# A nanobody against an arginine and its neighbouring leucines

An arginine, set among acidic residues at the edge of a leucine-rich helical surface, was the landmark of this site. The target was glutamate–ammonia-ligase adenylyltransferase from an unclassified Arthrobacter, possibly a single domain of it, and the binder was a 117-residue nanobody. All structures and outcomes were computed, and none was measured in a laboratory.

Target sequence: MSLARRLISAGFSDLEKGERFLAARELDGIDQDTIFAGLHLSANPDTALQSLVRLIEKHPSLRQLAGEHPDRSEPLYRLLGASEALGSS

Starting nanobody: QVQLQESGGGLVQPGGSLRLSCAASGSISSKDVMGWYRQAPGKQREPVAISPSAGFTLYAEPVKGRFTISRDNAQNKVYLQMNSLKPEDTAVYYCWLPINDEDDRSWGQGTQVTVSS

Computed backbone of the complex, before any changes:
């Protein structure tokens, strides 16, 4: 599956920006399949990916958590993308 | 193997506060990821707050500024301070601690929080 199709499948609105953030140095060493698994859990994958890159830049230890098995990393990805999906009652 | 027990829930009026506690039977490392989830009736369990071992906290957007996660590793406890409670916060709250080995999915029994006038 092409990168663009993977981004569409995960629900991205801005494919070019998504591709740029996936190439960010902050994500070096993280399996891209693991990142996509987390993004599929997110209600807003564009926001989740951008926030992940920004937070790893500030807190490099988060790279390890972001690359962990989904059982351990799930709450990170759900919180990163949850701002609008969890905001209303 | 770590056993978790939540407490501190109850009935409170909108605008009120509650402090949830989670007691762990085993040792909690400063490196452990810790968190709180909640589950409202008929809904899926959702994360509310996590504290990665790097001294960093993340909150779900609906609770930012109102909820604070903290820990006391000497007493093996994790806390969730909940202020300015709203009816939407009504749920069973579970603490979550990834356990060393294969028990990453272990949940406590939870504590009920009901926000109603």

Residues are numbered sequentially along each chain, without an antibody numbering scheme. In the starting model, the binder's W96 and P98 in CDR3 lay against that arginine, the target's R72. In CDR2, I50 covered the target's P75, L76 and L79, while P52 and F56 reached toward its H59, L62 and L65. Each mutant carried substitutions in the binder and was compared with its parent, the best design up to that point.

## The rim of the interface

Under D101G/D103E, predicted binding to the target was essentially unaffected. Neither CDR3 aspartate had made a steady contact, and their replacements only grazed the target's R72. The binder's L58 also reached the target's L55, without evident benefit. The starting design remained the parent.

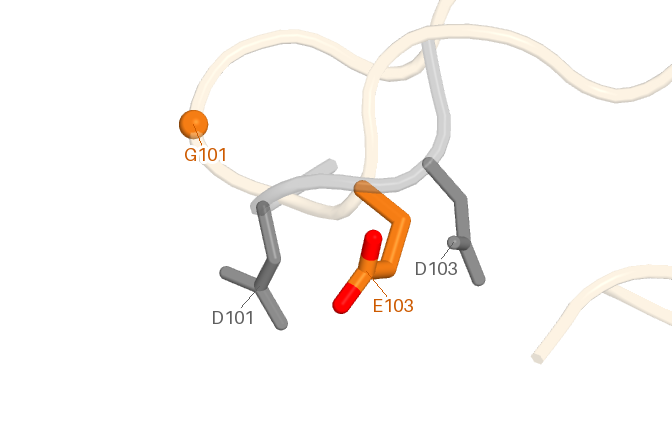
D101G and D103E, with the earlier binder overlaid and no target residue near enough to draw; in the close-ups, old side chains are gray, new ones orange and target residues blue. Dashes in these pictures mark polar contacts in a single prediction; the text counts only contacts that most of the models share.

The computed outcome of A54T/D103E for engagement of the target was no appreciable change. Position 54 in CDR2 and position 103 in CDR3 lacked lasting contacts both before and after, so the slightly larger side chains probably faced solvent. Neither substitution was kept.

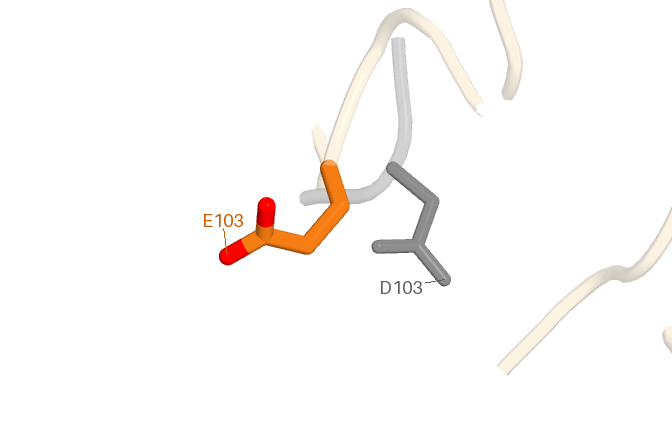
D103E, with no target residue close enough to be shown.

## CDR2 and the leucine patch

P52L/F56I likely favored complex formation, and this mutant became the parent. The proline had touched the target's L62 and L65, whereas the leucine rested on L62 alone. At position 56, isoleucine kept the phenylalanine's contact with the target's H59 and exchanged L62 for L55. Nearby, the binder's L58 settled against the target's L79 and L80, although framework residue R45 lost a backbone hydrogen bond to the target's R78. Branched aliphatic side chains may have fitted better among the target's leucines, but the two substitutions could not be credited separately.

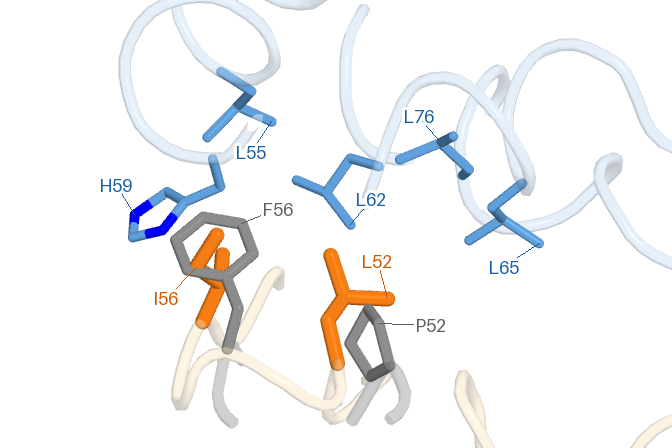
P52L and F56I among the target's L55, H59, L62, L65 and L76.

## CDR3 beside the arginine

Given P98L/E102P, the mutant was expected to fall short of the parent in binding the target. In this parent, both CDR3 residues had only brushed the target's R72. The new leucine lay against the target's L65 and R72, the new proline met D71 and R72, and the binder's S53 gained a hydrogen bond to the target's S61. These added contacts did not explain the loss. Moving a proline along the loop may have changed its preferred shape, and the pair was discarded.

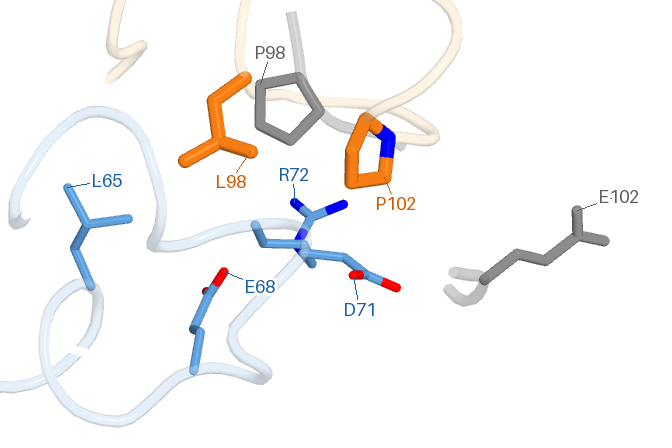
P98L and E102P beside the target's L65, E68, D71 and R72.

The predicted interaction made by the I99P/R105Q mutant gained strength over the parent, which it replaced. I99 had formed a backbone hydrogen bond to the target's R72, and the proline instead leaned on D71. R105 had made a salt bridge with the target's E74 and a hydrogen bond to the backbone of D71, neither of which glutamine retained. The binder's Y37 also lost a hydrogen bond to E74. The contacts alone thus gave no reason for the gain. One possibility was that a second proline, directly after P98, stiffened CDR3 in a shape suited to the site.

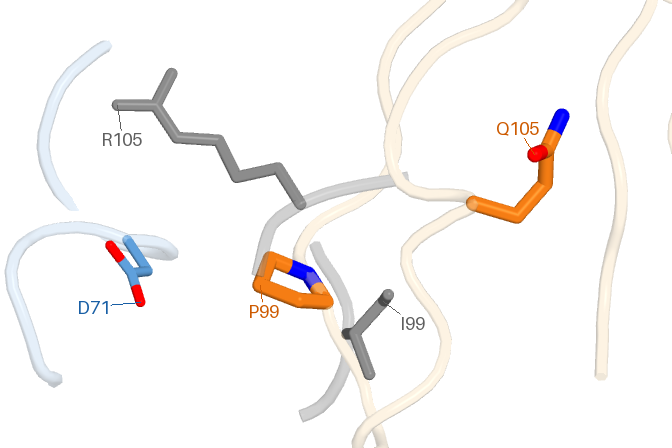
I99P and R105Q with the target's D71, the earlier binder laid onto the new pose.

If A54S/P99R was made, the binder was predicted to bind the target far worse, so the parent was retained. The serine gave up the alanine's glancing contact with the target's H59. The arginine stayed against the target's D71, formed a salt bridge with it and made a backbone hydrogen bond to R72. Attractive as these looked, exposed charge pairs compete with water, and they may not have repaid the loss of the proline's rigidity. A cost from the serine could not be excluded.

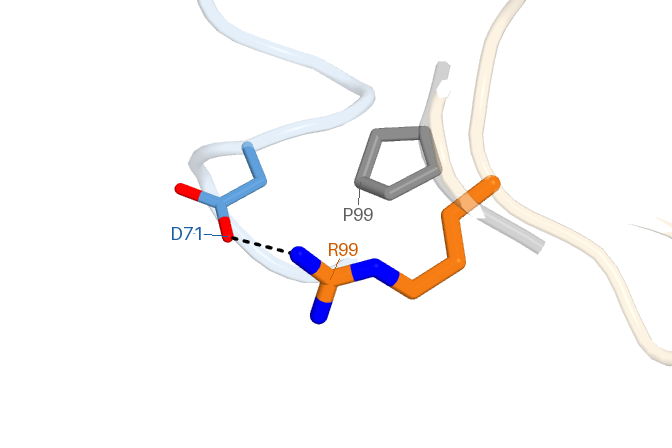
P99R next to the target's D71.

Under Y59W/P98G, modelled binding was far worse, and the mutant was set aside. In CDR2, tryptophan skimmed the target's L79 and A82 as tyrosine had, and also S83. Glycine at 98 lost the proline's contact with the target's R72. The loop appeared to resettle, with the binder's P99 meeting the target's L65 and E68 and its D101 hydrogen bonding to Q64, while its I50 left the target's L76. A flexible glycine in place of a constraining ring was a plausible cause, though the bulkier tryptophan may have contributed.

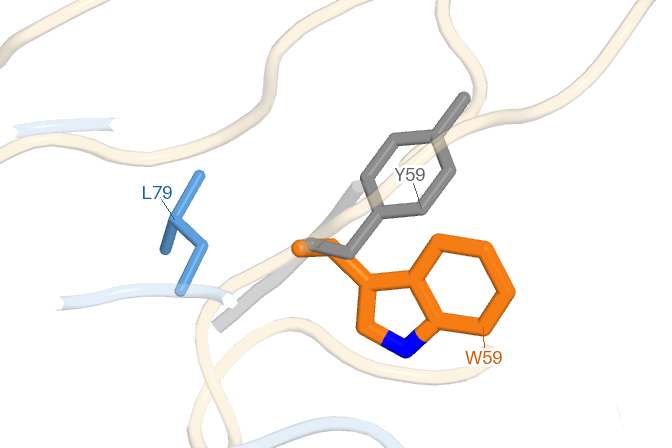
Y59W near the target's L79.

## The hydrophobic centre and its borders

The predicted outcome of I50D/L52T for engagement of the target was a large loss, and neither substitution was adopted. I50 had covered the target's P75, L76 and L79, and L52 had rested on its L62. The mutant could not be placed reliably, so no new contacts could be assigned. Burying a carboxylate among nonpolar side chains is costly, which made the aspartate a natural suspect, but the threonine also removed hydrophobic surface.

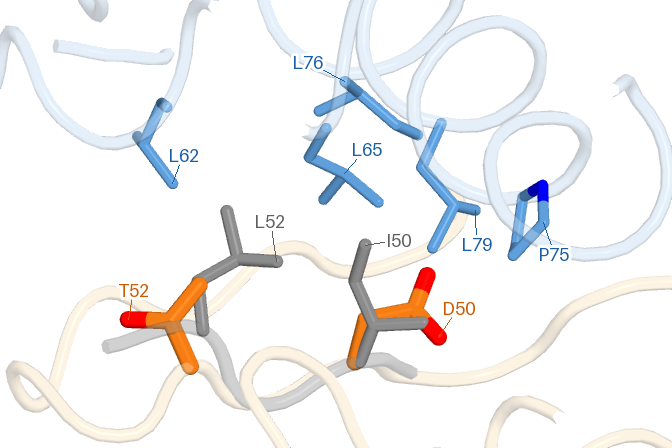
I50D and L52T laid onto the parent's pose, with the target's L62, L65, P75, L76 and L79.

L52F/W96Y likely disfavored complex formation, and the parent stood. Phenylalanine extended the leucine's reach from the target's L62 to L65 and L76. Tyrosine kept the tryptophan's contact with the target's P75 and added a hydrogen bond to the backbone of D71, and the binder's R45 regained its bond to R78. However, the binder's I50 parted from the target's L76, and its I56 from L55. The larger ring at 52 may have displaced its neighbours, or the smaller ring at 96 may have filled its space less well.

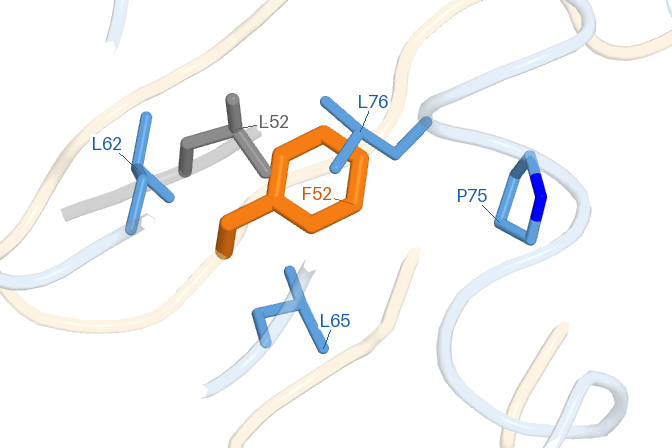
L52F among the target's L62, L65, P75 and L76.

Given A54V/P98A, the mutant was expected to fall far short of the parent, and it was dropped. Valine made fuller contact than alanine with the target's H59 and reached L62, whereas alanine at 98 only grazed the R72 that proline had lain against. The binder's E102 gained a backbone hydrogen bond to R72, but its V33 in CDR1 lost the target's L65 and its I50 lost L76. Gains at the edge seemed to come at the expense of the centre, and once again a loss accompanied the removal of P98.

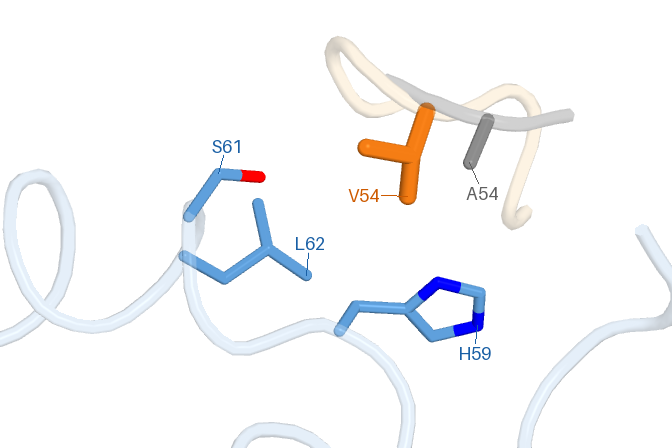
A54V beside the target's H59, S61 and L62.

## The CDR3 turn

The modelled interaction made by the N100S/D101G mutant gained strength over the parent, and both substitutions were carried forward. N100 had only brushed the target's R72, D101 had made no steady contact, and neither replacement held on to the target. The gains lay elsewhere: the binder's Y37 recovered its hydrogen bond to the target's E74, and its I56 reached L62. Small residues may have eased the turn after the paired prolines. D101G had been part of a neutral pair in the starting design, so any benefit from it may have depended on the serine or on the altered background.

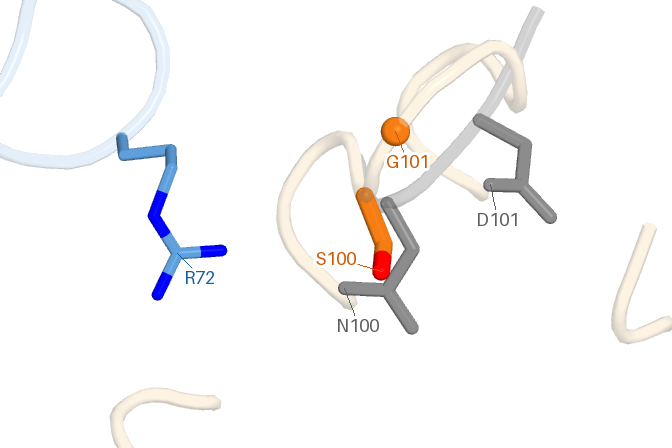
N100S and D101G near the target's R72.

If P98L/D103E was made, predicted binding became far worse, and the parent was kept. Leucine again touched the target's L65 as well as R72, and the previously unengaged position 103 gained a backbone hydrogen bond to R72. Meanwhile, the parent's salt bridge from D32 in CDR1 to the target's R72 disappeared, along with the contacts of its V33 with L65 and its Y37 with E74. Since D103E had appeared in two neutral mutants, the leucine was the likelier cause, perhaps by altering the loop and crowding CDR1.

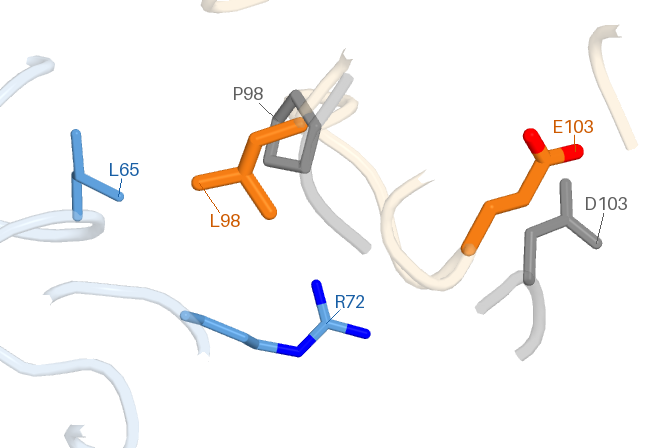
P98L and D103E with the target's L65 and R72, the earlier binder laid onto the new pose.

## The flanks of CDR2

Under L58Y/Y59N, computed binding was far worse, and the pair was rejected. L58 had nestled against the target's L79 and L80, while Y59 had skimmed L79, A82 and S83. No dependable arrangement emerged for the mutant. A rigid, hydroxyl-bearing ring may have fitted poorly against the leucines, and the asparagine removed an aromatic side chain from their border.

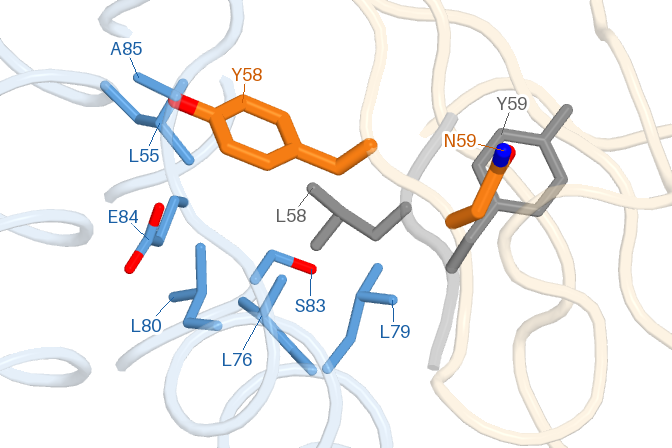
L58Y and Y59N with the target's L55, L76, L79, L80, S83, E84 and A85.

The predicted outcome of I50V/L58F for engagement of the target was a large loss, leaving the parent in place. I50 and L58 had together spanned the target's P75, L76, L79 and L80, but the mutant's position was too uncertain for its contacts to be read. Both replacements were hydrophobic, so shape apparently mattered too. Valine may have left a gap, or phenylalanine may have been too bulky.

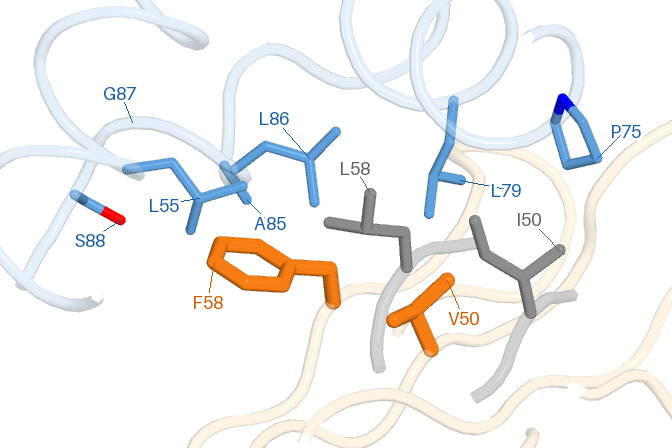
I50V and L58F with the target's L55, P75, L79, A85, L86, G87 and S88.

L52T/A54S likely disfavored complex formation to a large degree, and it was not retained. Threonine left the target's L62 for H59, and both new hydroxyls hydrogen bonded to that histidine, which A54 had only grazed. The whole binder shifted. Its D32 exchanged the salt bridge with the target's R72 for a hydrogen bond to S61, its V33 moved from L65 to L62, its I56 reached L86, and its Y37 lost E74. The new polar bonds appeared to be a poor substitute for the original seating on the leucines.

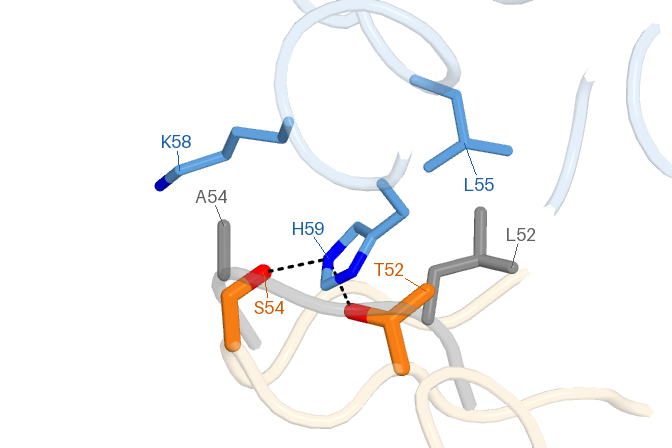
L52T and A54S beside the target's L55, K58 and H59, the earlier binder laid onto the new pose.

Given I56V/P98L, the mutant was expected to bind far less well than the parent, and it too was discarded. Valine kept the isoleucine's contacts with the target's H59 and L62 and added L55, while leucine at 98 stayed against R72. Yet the binder's D32 lost its salt bridge to R72, its V33 left L65, and its P99 left D71. The CDR1 losses repeated those of P98L/D103E, pointing to the shared leucine without clearing the valine.

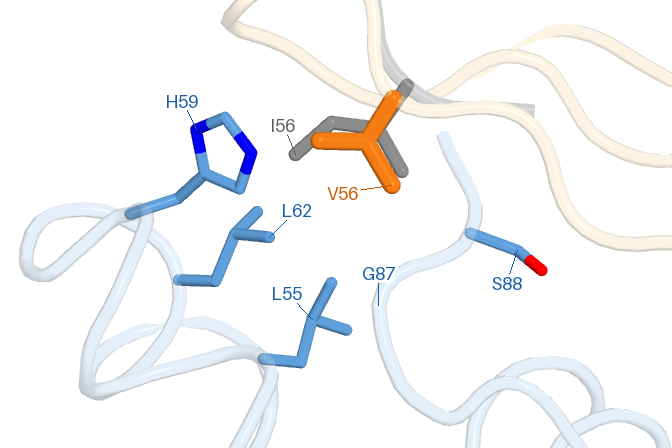
I56V among the target's L55, H59, L62, G87 and S88.

## What the site asks of a binder

The best design carried P52L/F56I/I99P/N100S/D101G/R105Q. It was predicted to bind far better than the starting nanobody, although confidence in its modelled interface was only moderate.

Final nanobody: QVQLQESGGGLVQPGGSLRLSCAASGSISSKDVMGWYRQAPGKQREPVAISLSAGITLYAEPVKGRFTISRDNAQNKVYLQMNSLKPEDTAVYYCWLPPSGEDDQSWGQGTQVTVSS

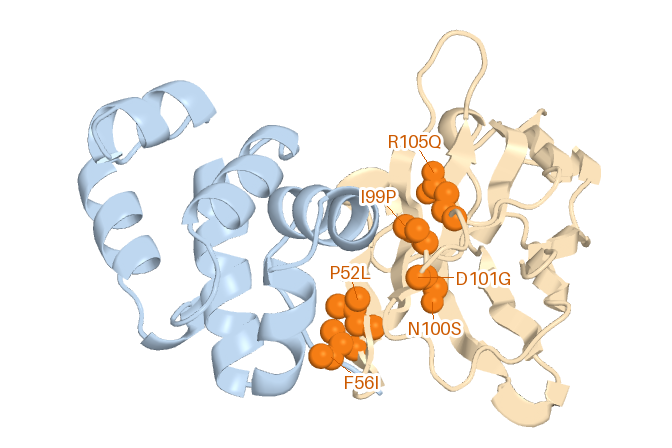
The final complex, with the target pale blue, the binder pale orange and side chains that differ from the start as orange spheres.

The predictions favored a closely fitted aliphatic face in CDR2: I50 on the target's P75, L76 and L79, L52 on L62, I56 on H59 and L62, and L58 on L79 and L80. The binder's V33 covered the target's L65, its P47 met P75, R78 and L79, and its W96 rested on P75. Mutants with polar residues at 50 or 52, aromatic rings at 52 or 58, or shorter side chains at 50 or 56 all fared worse, although each carried a second substitution.

Around the target's D71 and R72, the predictions favored prolines at binder positions 98 and 99, followed by small residues that needed no contacts of their own. Every mutant that gave up either proline lost predicted binding. A salt bridge from the binder's D32 to R72 and a hydrogen bond from its Y37 to E74 completed this edge. What the predictions argued against was adding contacts at the rim at the cost of the proline-rich loop or the fit against the leucines.